The starting design was a 118-residue nanobody against a DUF4760 domain-containing protein from Algibacter.

Target sequence: MGTYWLITAIILGAIFTYLNNQKKFVDSFYKNLTDEQLYKETIIILNKILALHDKNSDFIYSGLEDYDDLKQTISVYKESLIKYNFETILKLRSDFAPTGLFQELSIQNEWTEAYTELVDKFNIIYNTIEERLKNYS

Starting nanobody: QVQLVETGGGLVQPGGSLKLSCAASGSIVSDYASGWYRQAPGKQRELVATMLTSGIAISEDSVKGRFTISRDNAKNTVYLQMNSLKPEDTAVYYCNALITTPRLTHYWGQGTQVTVSS

Backbone model:
């Protein structure tokens, strides 16, 4: 009984350490990107989201009318991100929030596994940009 | 609020040209993205062209080389120049304004009919 508890605790400790080191590595990678690279990474996320849809995709709960609305919206987001517009970063944070545009699209169009990866990347990008804006003031 | 009024629709022969206008009021047309959509009877509405805030014009593949969106800031108006018109271009044409921040907001005109027939 005591031996199994000790072995379990060691395994859980090793898993926690591994996961924490992976998080630290990913965070460090994004923290070393330039502002240009962070905004470019955000554009890559948007291109991936667009590529997950077509004219037959379901938009009924998203607030978008159809695929062409998504396409036009993404084009406008990308234009503003090329200019480092932080208001678009704030809008994207709400799009990735619970019941936001991208979460609703992921559920309706069955890409929730991809959504998890994309939101995690965006959250790191957002936190990095936000921290830099605090330091500039 | 942004108000949009389309004009310039009508009947035209195949191969002809037509220029649509979308006059905006309650807003400055260069502060947001503008677009043209069309909807033929029994079909889904489709994007035709987009004018980004910077003045970059994008024509969709279905009309690339034939339709051109442009903007006149002094007249607060967006245009769609349609050349080499085909019967397949017959539709109601709508202009829109798209504001993405802080909230996604769409404004639509009432539409103008374009009919391409001999």
């Amino acid at each position: 009984m005591g031996t199994y508890w000790l072995i379990t605790a060691i395994i859980l400790g090793a898993i926690f350490t591994y996961l924490n080191n992976q998080k630290k590595f990913v965070d460090s990678f994004y923290k070393n990107l330039t502002d240009e690279q962070l905004y470019k990474e955000t554009i890559i996320i948007l291109n991936k989201i667009l590529a997950l849809h077509d004219k037959n995709s379901d938009f009924i709960y998203s607030g978008l009318e159809d695929y062409d609305d998504l396409k036009q919206t993404i084009s406008v987001y990308k234009e503003s991100l090329i200019k480092y517009n932080f208001e678009t970063i704030l809008k994207l944070r709400s799009d990735f929030a619970p019941t936001g545009l991208f979460q609703e699209l992921s559920i309706q169009n069955e890409w929730t596994e991809a959504y998890t990866e994309l939101v995690d990347k965006f959250n790191i990008i957002y936190n990095t940009i936000e921290e830099r804006l605090k330091n500039y003031s | 609020q942004v108000q949009l009024v389309e004009t310039g629709g009508g009947l035209v022969q195949p191969g002809g040209s037509l220029k649509l206008s979308c006059a905006a009021s309650g807003s400055i047309v260069s502060d947001y993205a503008s677009g043209w959509y069309r909807q033929a009877p029994g079909k889904q509405r489709e994007l035709v062209a987009t004018m980004l805030t910077s003045g970059i014009a994008i024509s969709e593949d279905s009309v690339k080389g034939r339709f051109t969106i442009s903007r006149d800031n002094a007249k607060n108006t967006v245009y769609l120049q349609m050349n080499s018109l085909k019967p397949e271009d017959t539709a109601v044409y709508y202009c829109n304004a798209l504001i993405t921040t802080p909230r996604l907001t769409h404004y639509w005109g009432q539409g103008t009919q374009v009919t391409v027939s001999s």

Every verdict on binding came from a predicted interface, so structures and outcomes alike were computed, not measured. Numbering runs sequentially along each chain and follows no antibody scheme.

The nanobody sat on a largely helical surface. Its Y37, T50 and N96 hydrogen-bonded to target Q72. In CDR2, L52 lay against target S75, V76 and E79, while T53 and S54 hydrogen-bonded to that glutamate. CDR3 reached target D69, T73, Y77 and E87, and framework residues L47 and E60 held target D68 and K71, respectively.

## Trial 1: T53S

The T53S variant was predicted to bind far less strongly than the starting design, which remained the running best. Binder T53 had hydrogen-bonded to target E79 through both backbone and side chain, whereas the variant could not be placed reliably. Serine retains the hydroxyl, so these contacts did not explain the loss.

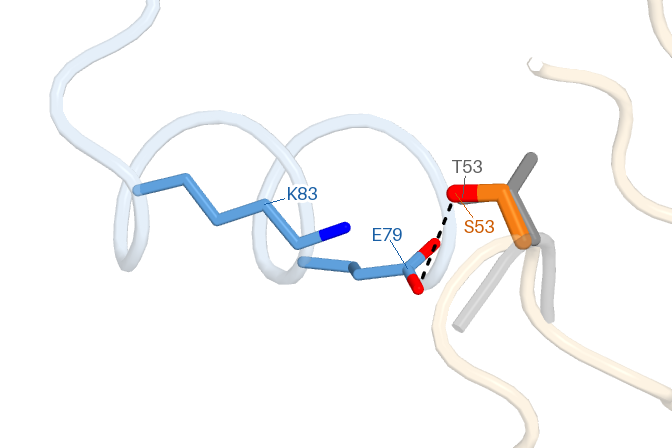
T53S beside target E79 and K83, with the old side chain gray, the new one orange and target residues blue. Only one of the repeated predictions is pictured each time, with dashes for its possible hydrogen bonds; the text counts only contacts that most of the models share.

## Trial 2: T50V

The binder was altered by T50V, and its predicted grip loosened greatly. Valine resembles threonine in shape but lacks the hydroxyl that had bonded to target Q72. That loss may have contributed, although no dependable pose emerged to show it.

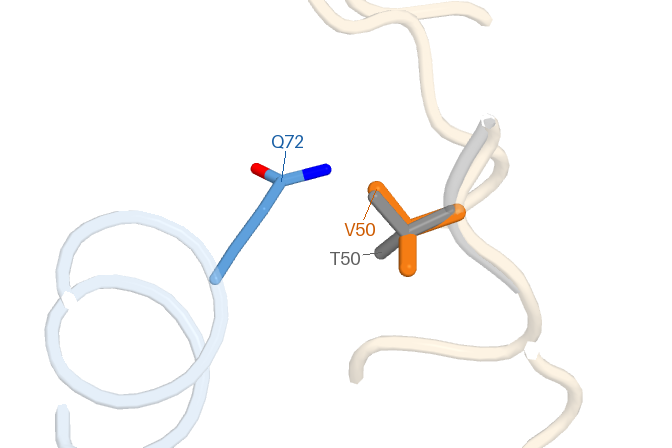
T50V near target Q72, overlaid on the earlier pose.

## Trial 3: N96S/T100Q

With N96S/T100Q, the modelled association deteriorated sharply. Binder N96 had hydrogen-bonded to target Q72, and T100 had rested against target V76 and Y77. Serine might have been too short or glutamine too long, but the placement was uncertain and neither change was tested alone.

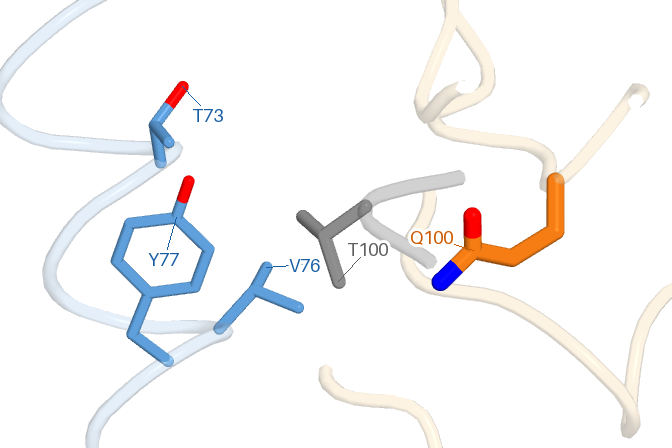
T100Q near target T73, V76 and Y77, overlaid on the earlier pose.

## Trial 4: T50I/L98Y

When T50I/L98Y was applied, predicted binding fell steeply. Isoleucine removed the hydroxyl that had met target Q72, while tyrosine put a large ring where leucine had fitted against target Q72 and T73. Either could have left the binder without a clear pose.

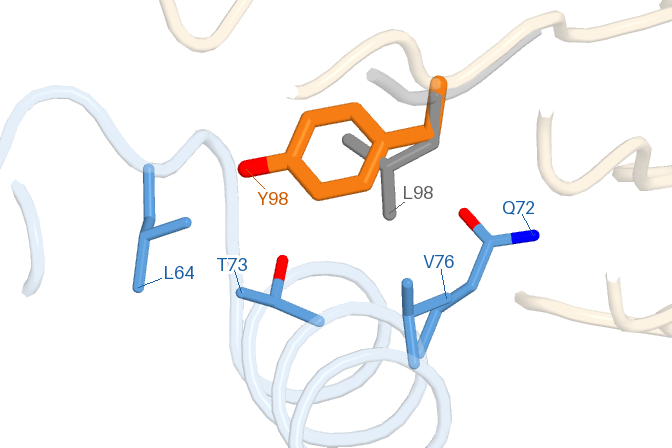
L98Y among target L64, Q72, T73 and V76, overlaid on the earlier pose.

## Trial 5: S54N/L98Q

The computed effect of S54N/L98Q was much weaker engagement than in the running best. The pair replaced a hydroxyl partner of target E79 with an amide and made the side chain against target Q72 and T73 polar. With no trustworthy pose, the cause remained open.

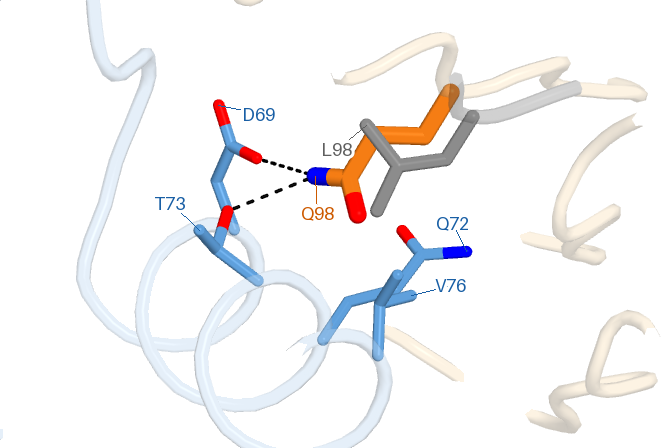
L98Q with target D69, Q72, T73 and V76.

## Trial 6: T50S/L52V

The model estimated that T50S/L52V greatly diminished binding. Both side chains shrank, one beside target Q72 and the other over target S75, V76 and E79, and the pose became uncertain. Since serine kept a hydroxyl, poorer packing was a plausible cause.

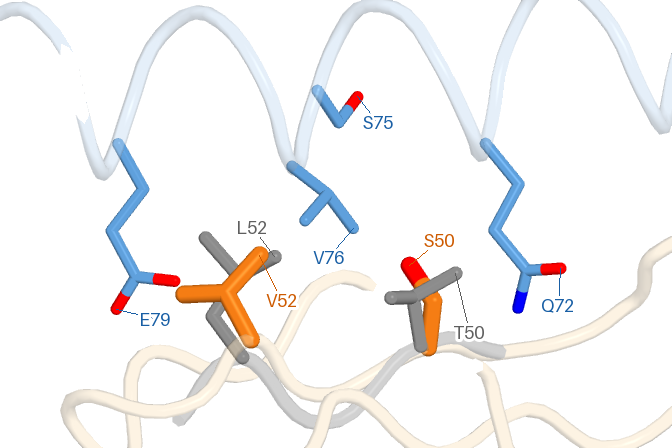
L52V and T50S near target Q72, S75, V76 and E79, overlaid on the earlier pose.

## Trial 7: R103L

Assessed for binding, the R103L variant was predicted to be far weaker than the running best. Binder R103 had only grazed target K91, so direct contacts did not explain why trading its charge for a hydrophobic group left no reliable complex.

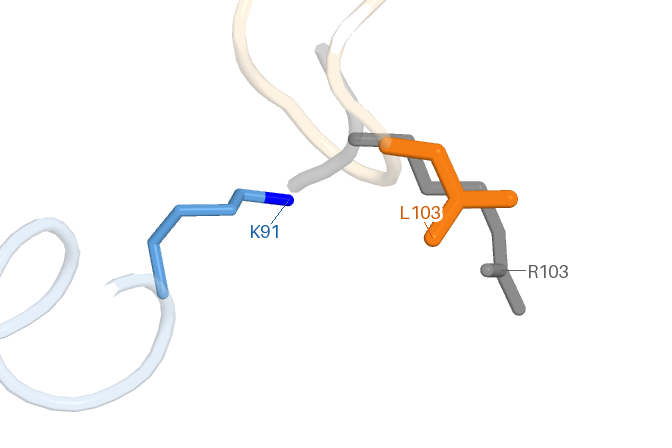
R103L beside target K91.

## Trial 8: T50Q/N96H

The binder received T50Q/N96H, and its modelled grip became much looser. Two hydrogen-bond partners of target Q72 were enlarged, and no convincing pose remained. Both replacements can still form hydrogen bonds, suggesting that size and geometry mattered as well as polarity.

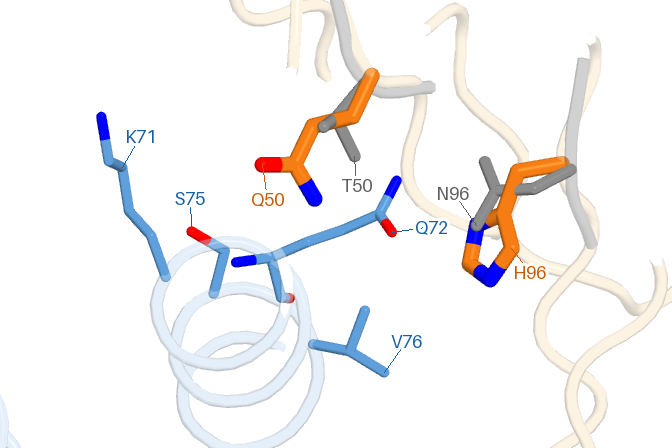
T50Q and N96H near target K71, Q72, S75 and V76, overlaid on the earlier pose.

## Trial 9: S54G/L104F

With S54G/L104F, the predicted association worsened markedly, leaving the starting design as the running best. Glycine removed a hydroxyl bonded to target E79, and phenylalanine added bulk where leucine had brushed target L64, T73 and K91. The variant's placement was unreliable, and either change could have been responsible.

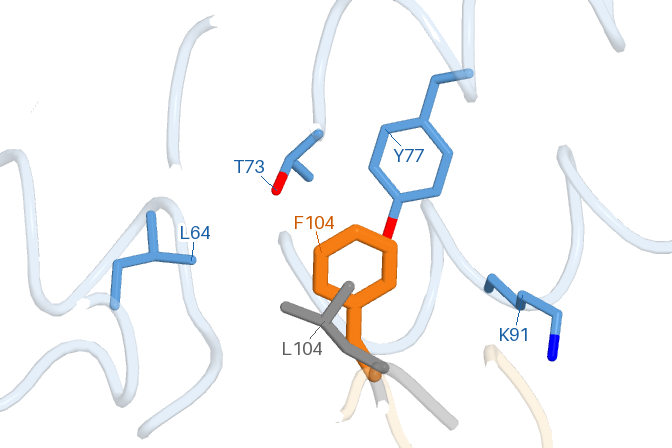
L104F with target L64, T73, Y77 and K91.

## Trial 10: L104I

Once L104I was applied, predicted binding went up, and the change was carried forward. Isoleucine settled against target L64 and T73, which leucine had only skimmed. Elsewhere, binder T53 gained a hydrogen bond to target K83, and binder L98 lost its packing against target T73. Branching closer to the backbone probably fitted this patch better at the same side-chain size.

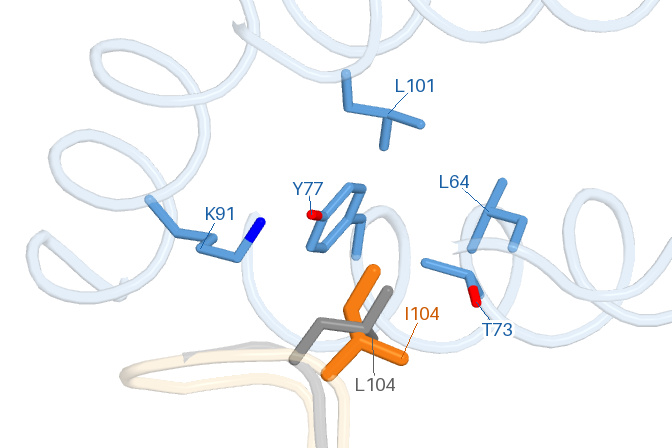
L104I among target L64, T73, Y77, K91 and L101.

## Trial 11: L52M

The predicted effect of L52M was greatly reduced engagement relative to the running best. Leucine had covered target S75, V76 and E79, whereas methionine gave no settled pose. Both are hydrophobic, so leucine's branched shape may have mattered.

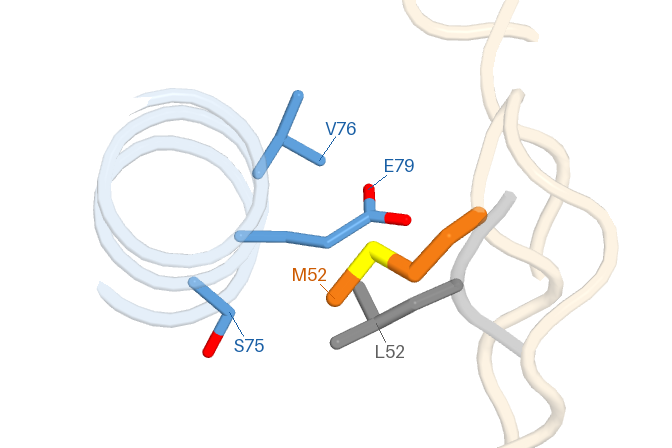
L52M beside target S75, V76 and E79.

## Trial 12: T53S/H106R

By the model's estimate, T53S/H106R boosted binding, and both changes joined the running best. Histidine had touched and hydrogen-bonded to target D69. The longer, positively charged arginine formed a salt bridge with that aspartate and hydrogen-bonded to its backbone and to target Q72 and T73. Binder Y37 also gained a bond to target D69, and binder S54 packed against target E79.

Binder S53 kept the bonds to target E79 but lost the one to K83. Arginine's network offered a plausible explanation, given how T53S had fared in the starting design, but H106R was not tested alone.

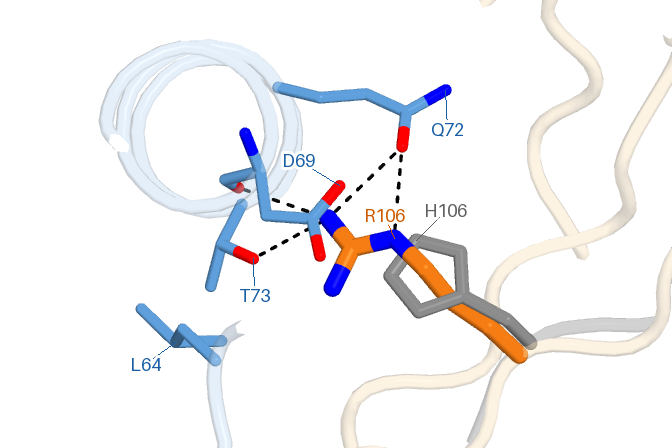
H106R with target L64, D69, Q72 and T73.

## Trial 13: S54Q

The S54Q variant was predicted to bind about as strongly as the running best and was not kept. Glutamine preserved the backbone hydrogen bond and packing with target E79 but lost the side-chain bond. A new salt bridge from binder R45 to target D69 may have compensated.

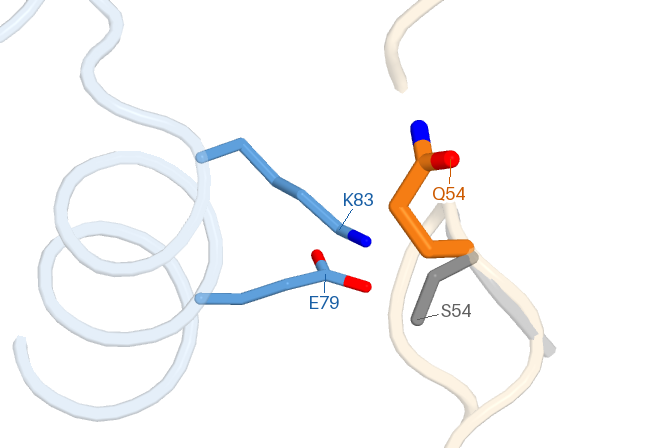
S54Q beside target E79 and K83.

## Trial 14: I58G

The change I58G greatly loosened the binder's predicted grip. Isoleucine had made only glancing contact with target S75, too little to explain the loss of a credible pose. It may instead have supported the shape of CDR2.

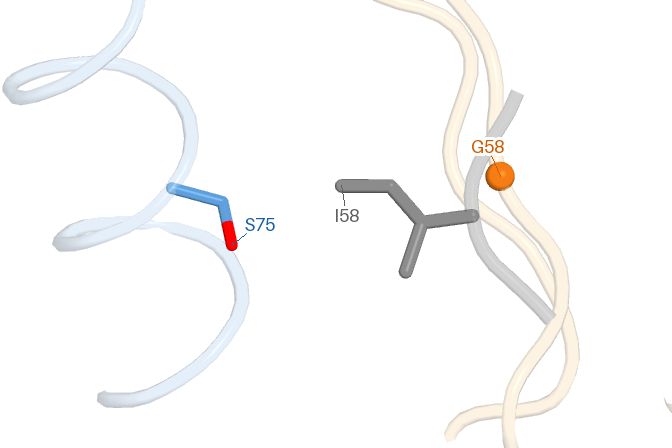
I58G beside target S75.

## Trial 15: T100Y/I104F

With T100Y/I104F, the computed association deteriorated severely. Binder T100 had lain against target V76 and Y77, and I104 against target L64, T73 and K91. The aromatic replacements may have crowded this surface, although the variant could not be positioned with confidence.

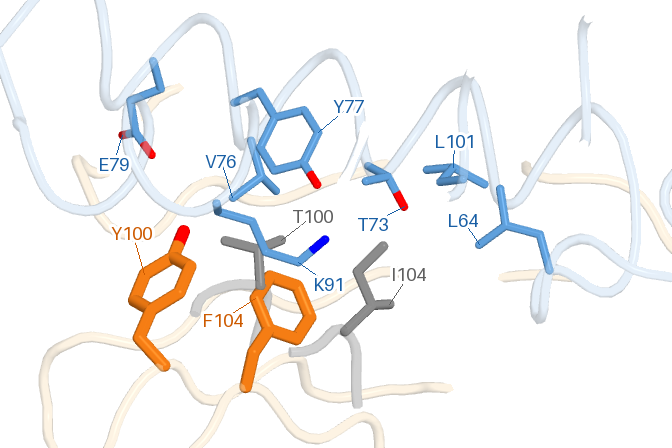
I104F and T100Y near target L64, T73, V76, Y77 and K91, overlaid on the earlier pose.

## Trial 16: S34Q

When S34Q was applied, predicted binding stayed about flat, and the running best stood. Serine had scarcely reached target Q72, and glutamine made no lasting target contact. Binder D31 gained hydrogen bonds to target S80 and N85, and binder R45 a salt bridge to target D69, without evident benefit.

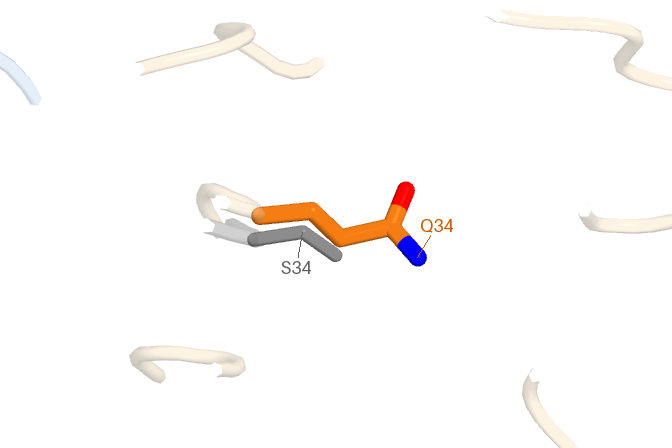
S34Q, with no target residue close enough to draw.

## Trial 17: I28S/S54Q

The modelled effect of I28S/S54Q was improved engagement, and both changes were carried forward. Binder Q54 gave up serine's side-chain bond to target E79, kept the backbone bond and rested against both E79 and K83. Because S54Q alone had been neutral, I28S seemed to contribute, by itself or through the pairing. The contacts did not show how, as binder position 28 had no stable target contact before or after.

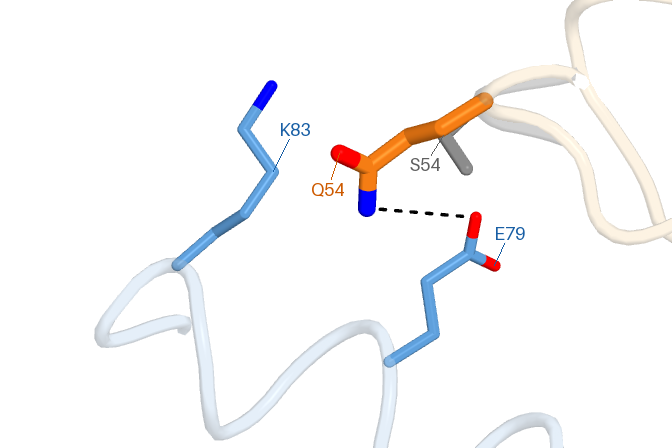
S54Q with target E79 and K83.

## Trial 18: G35P/P102S

The model estimated that G35P/P102S sharply diminished binding, and the pair was dropped. Binder G35 and P102 had only lightly touched target Q72 and K91, respectively. Adding one proline and removing another may have disturbed the backbone, but no reliable pose was available to confirm this.

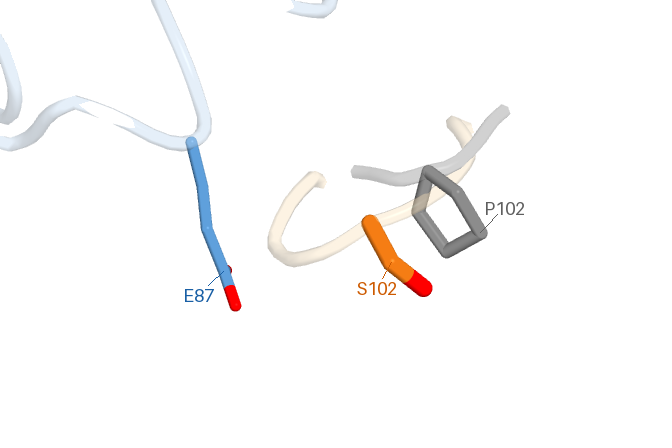
P102S near target E87, overlaid on the earlier pose.

## The final design and its lessons

The overall best came from trial 17. It carried I28S/T53S/Q54 in place of the original residues at those sites, together with L104I/H106R, and was predicted to bind far better than the start, with a confidently modelled interface.

Final nanobody: QVQLVETGGGLVQPGGSLKLSCAASGSSVSDYASGWYRQAPGKQRELVATMLSQGIAISEDSVKGRFTISRDNAKNTVYLQMNSLKPEDTAVYYCNALITTPRITRYWGQGTQVTVSS

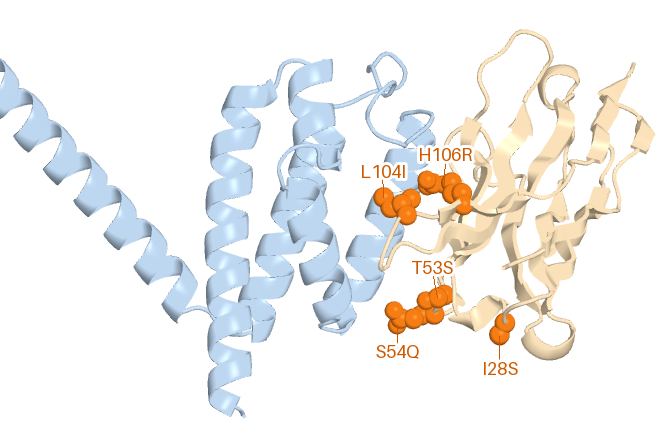
The whole final complex, with the target pale blue, the binder pale orange and side chains that differ from the start as orange spheres.

The predictions favored polar partners around target Q72, supplied by binder Y37, N96 and R106. They also favored complementary charges: binder R106 at target D69, binder R45 at target D66 and D69, and binder E60 at target K71. Target E79 was held by the binder's backbone at positions 53 and 54 and by a small hydroxyl side chain at 53, while 54 accepted serine or glutamine.

For packing, the predictions favored branched, moderately sized binder residues: L47 against target D68 and Q72, L52, L98 and T100 around target V76, T101 against target E87 and K91, and I104 against target L64, T73 and K91. They disfavored every variant that replaced binder T50, although its bond to target Q72 was not among the final contacts. Replacing binder L52 or N96, or putting aromatic rings at 98, 100 or 104, also fared poorly, mostly in paired changes that left the blame uncertain. Even binder I58 and R103, with little target contact, were better retained than changed to glycine and leucine.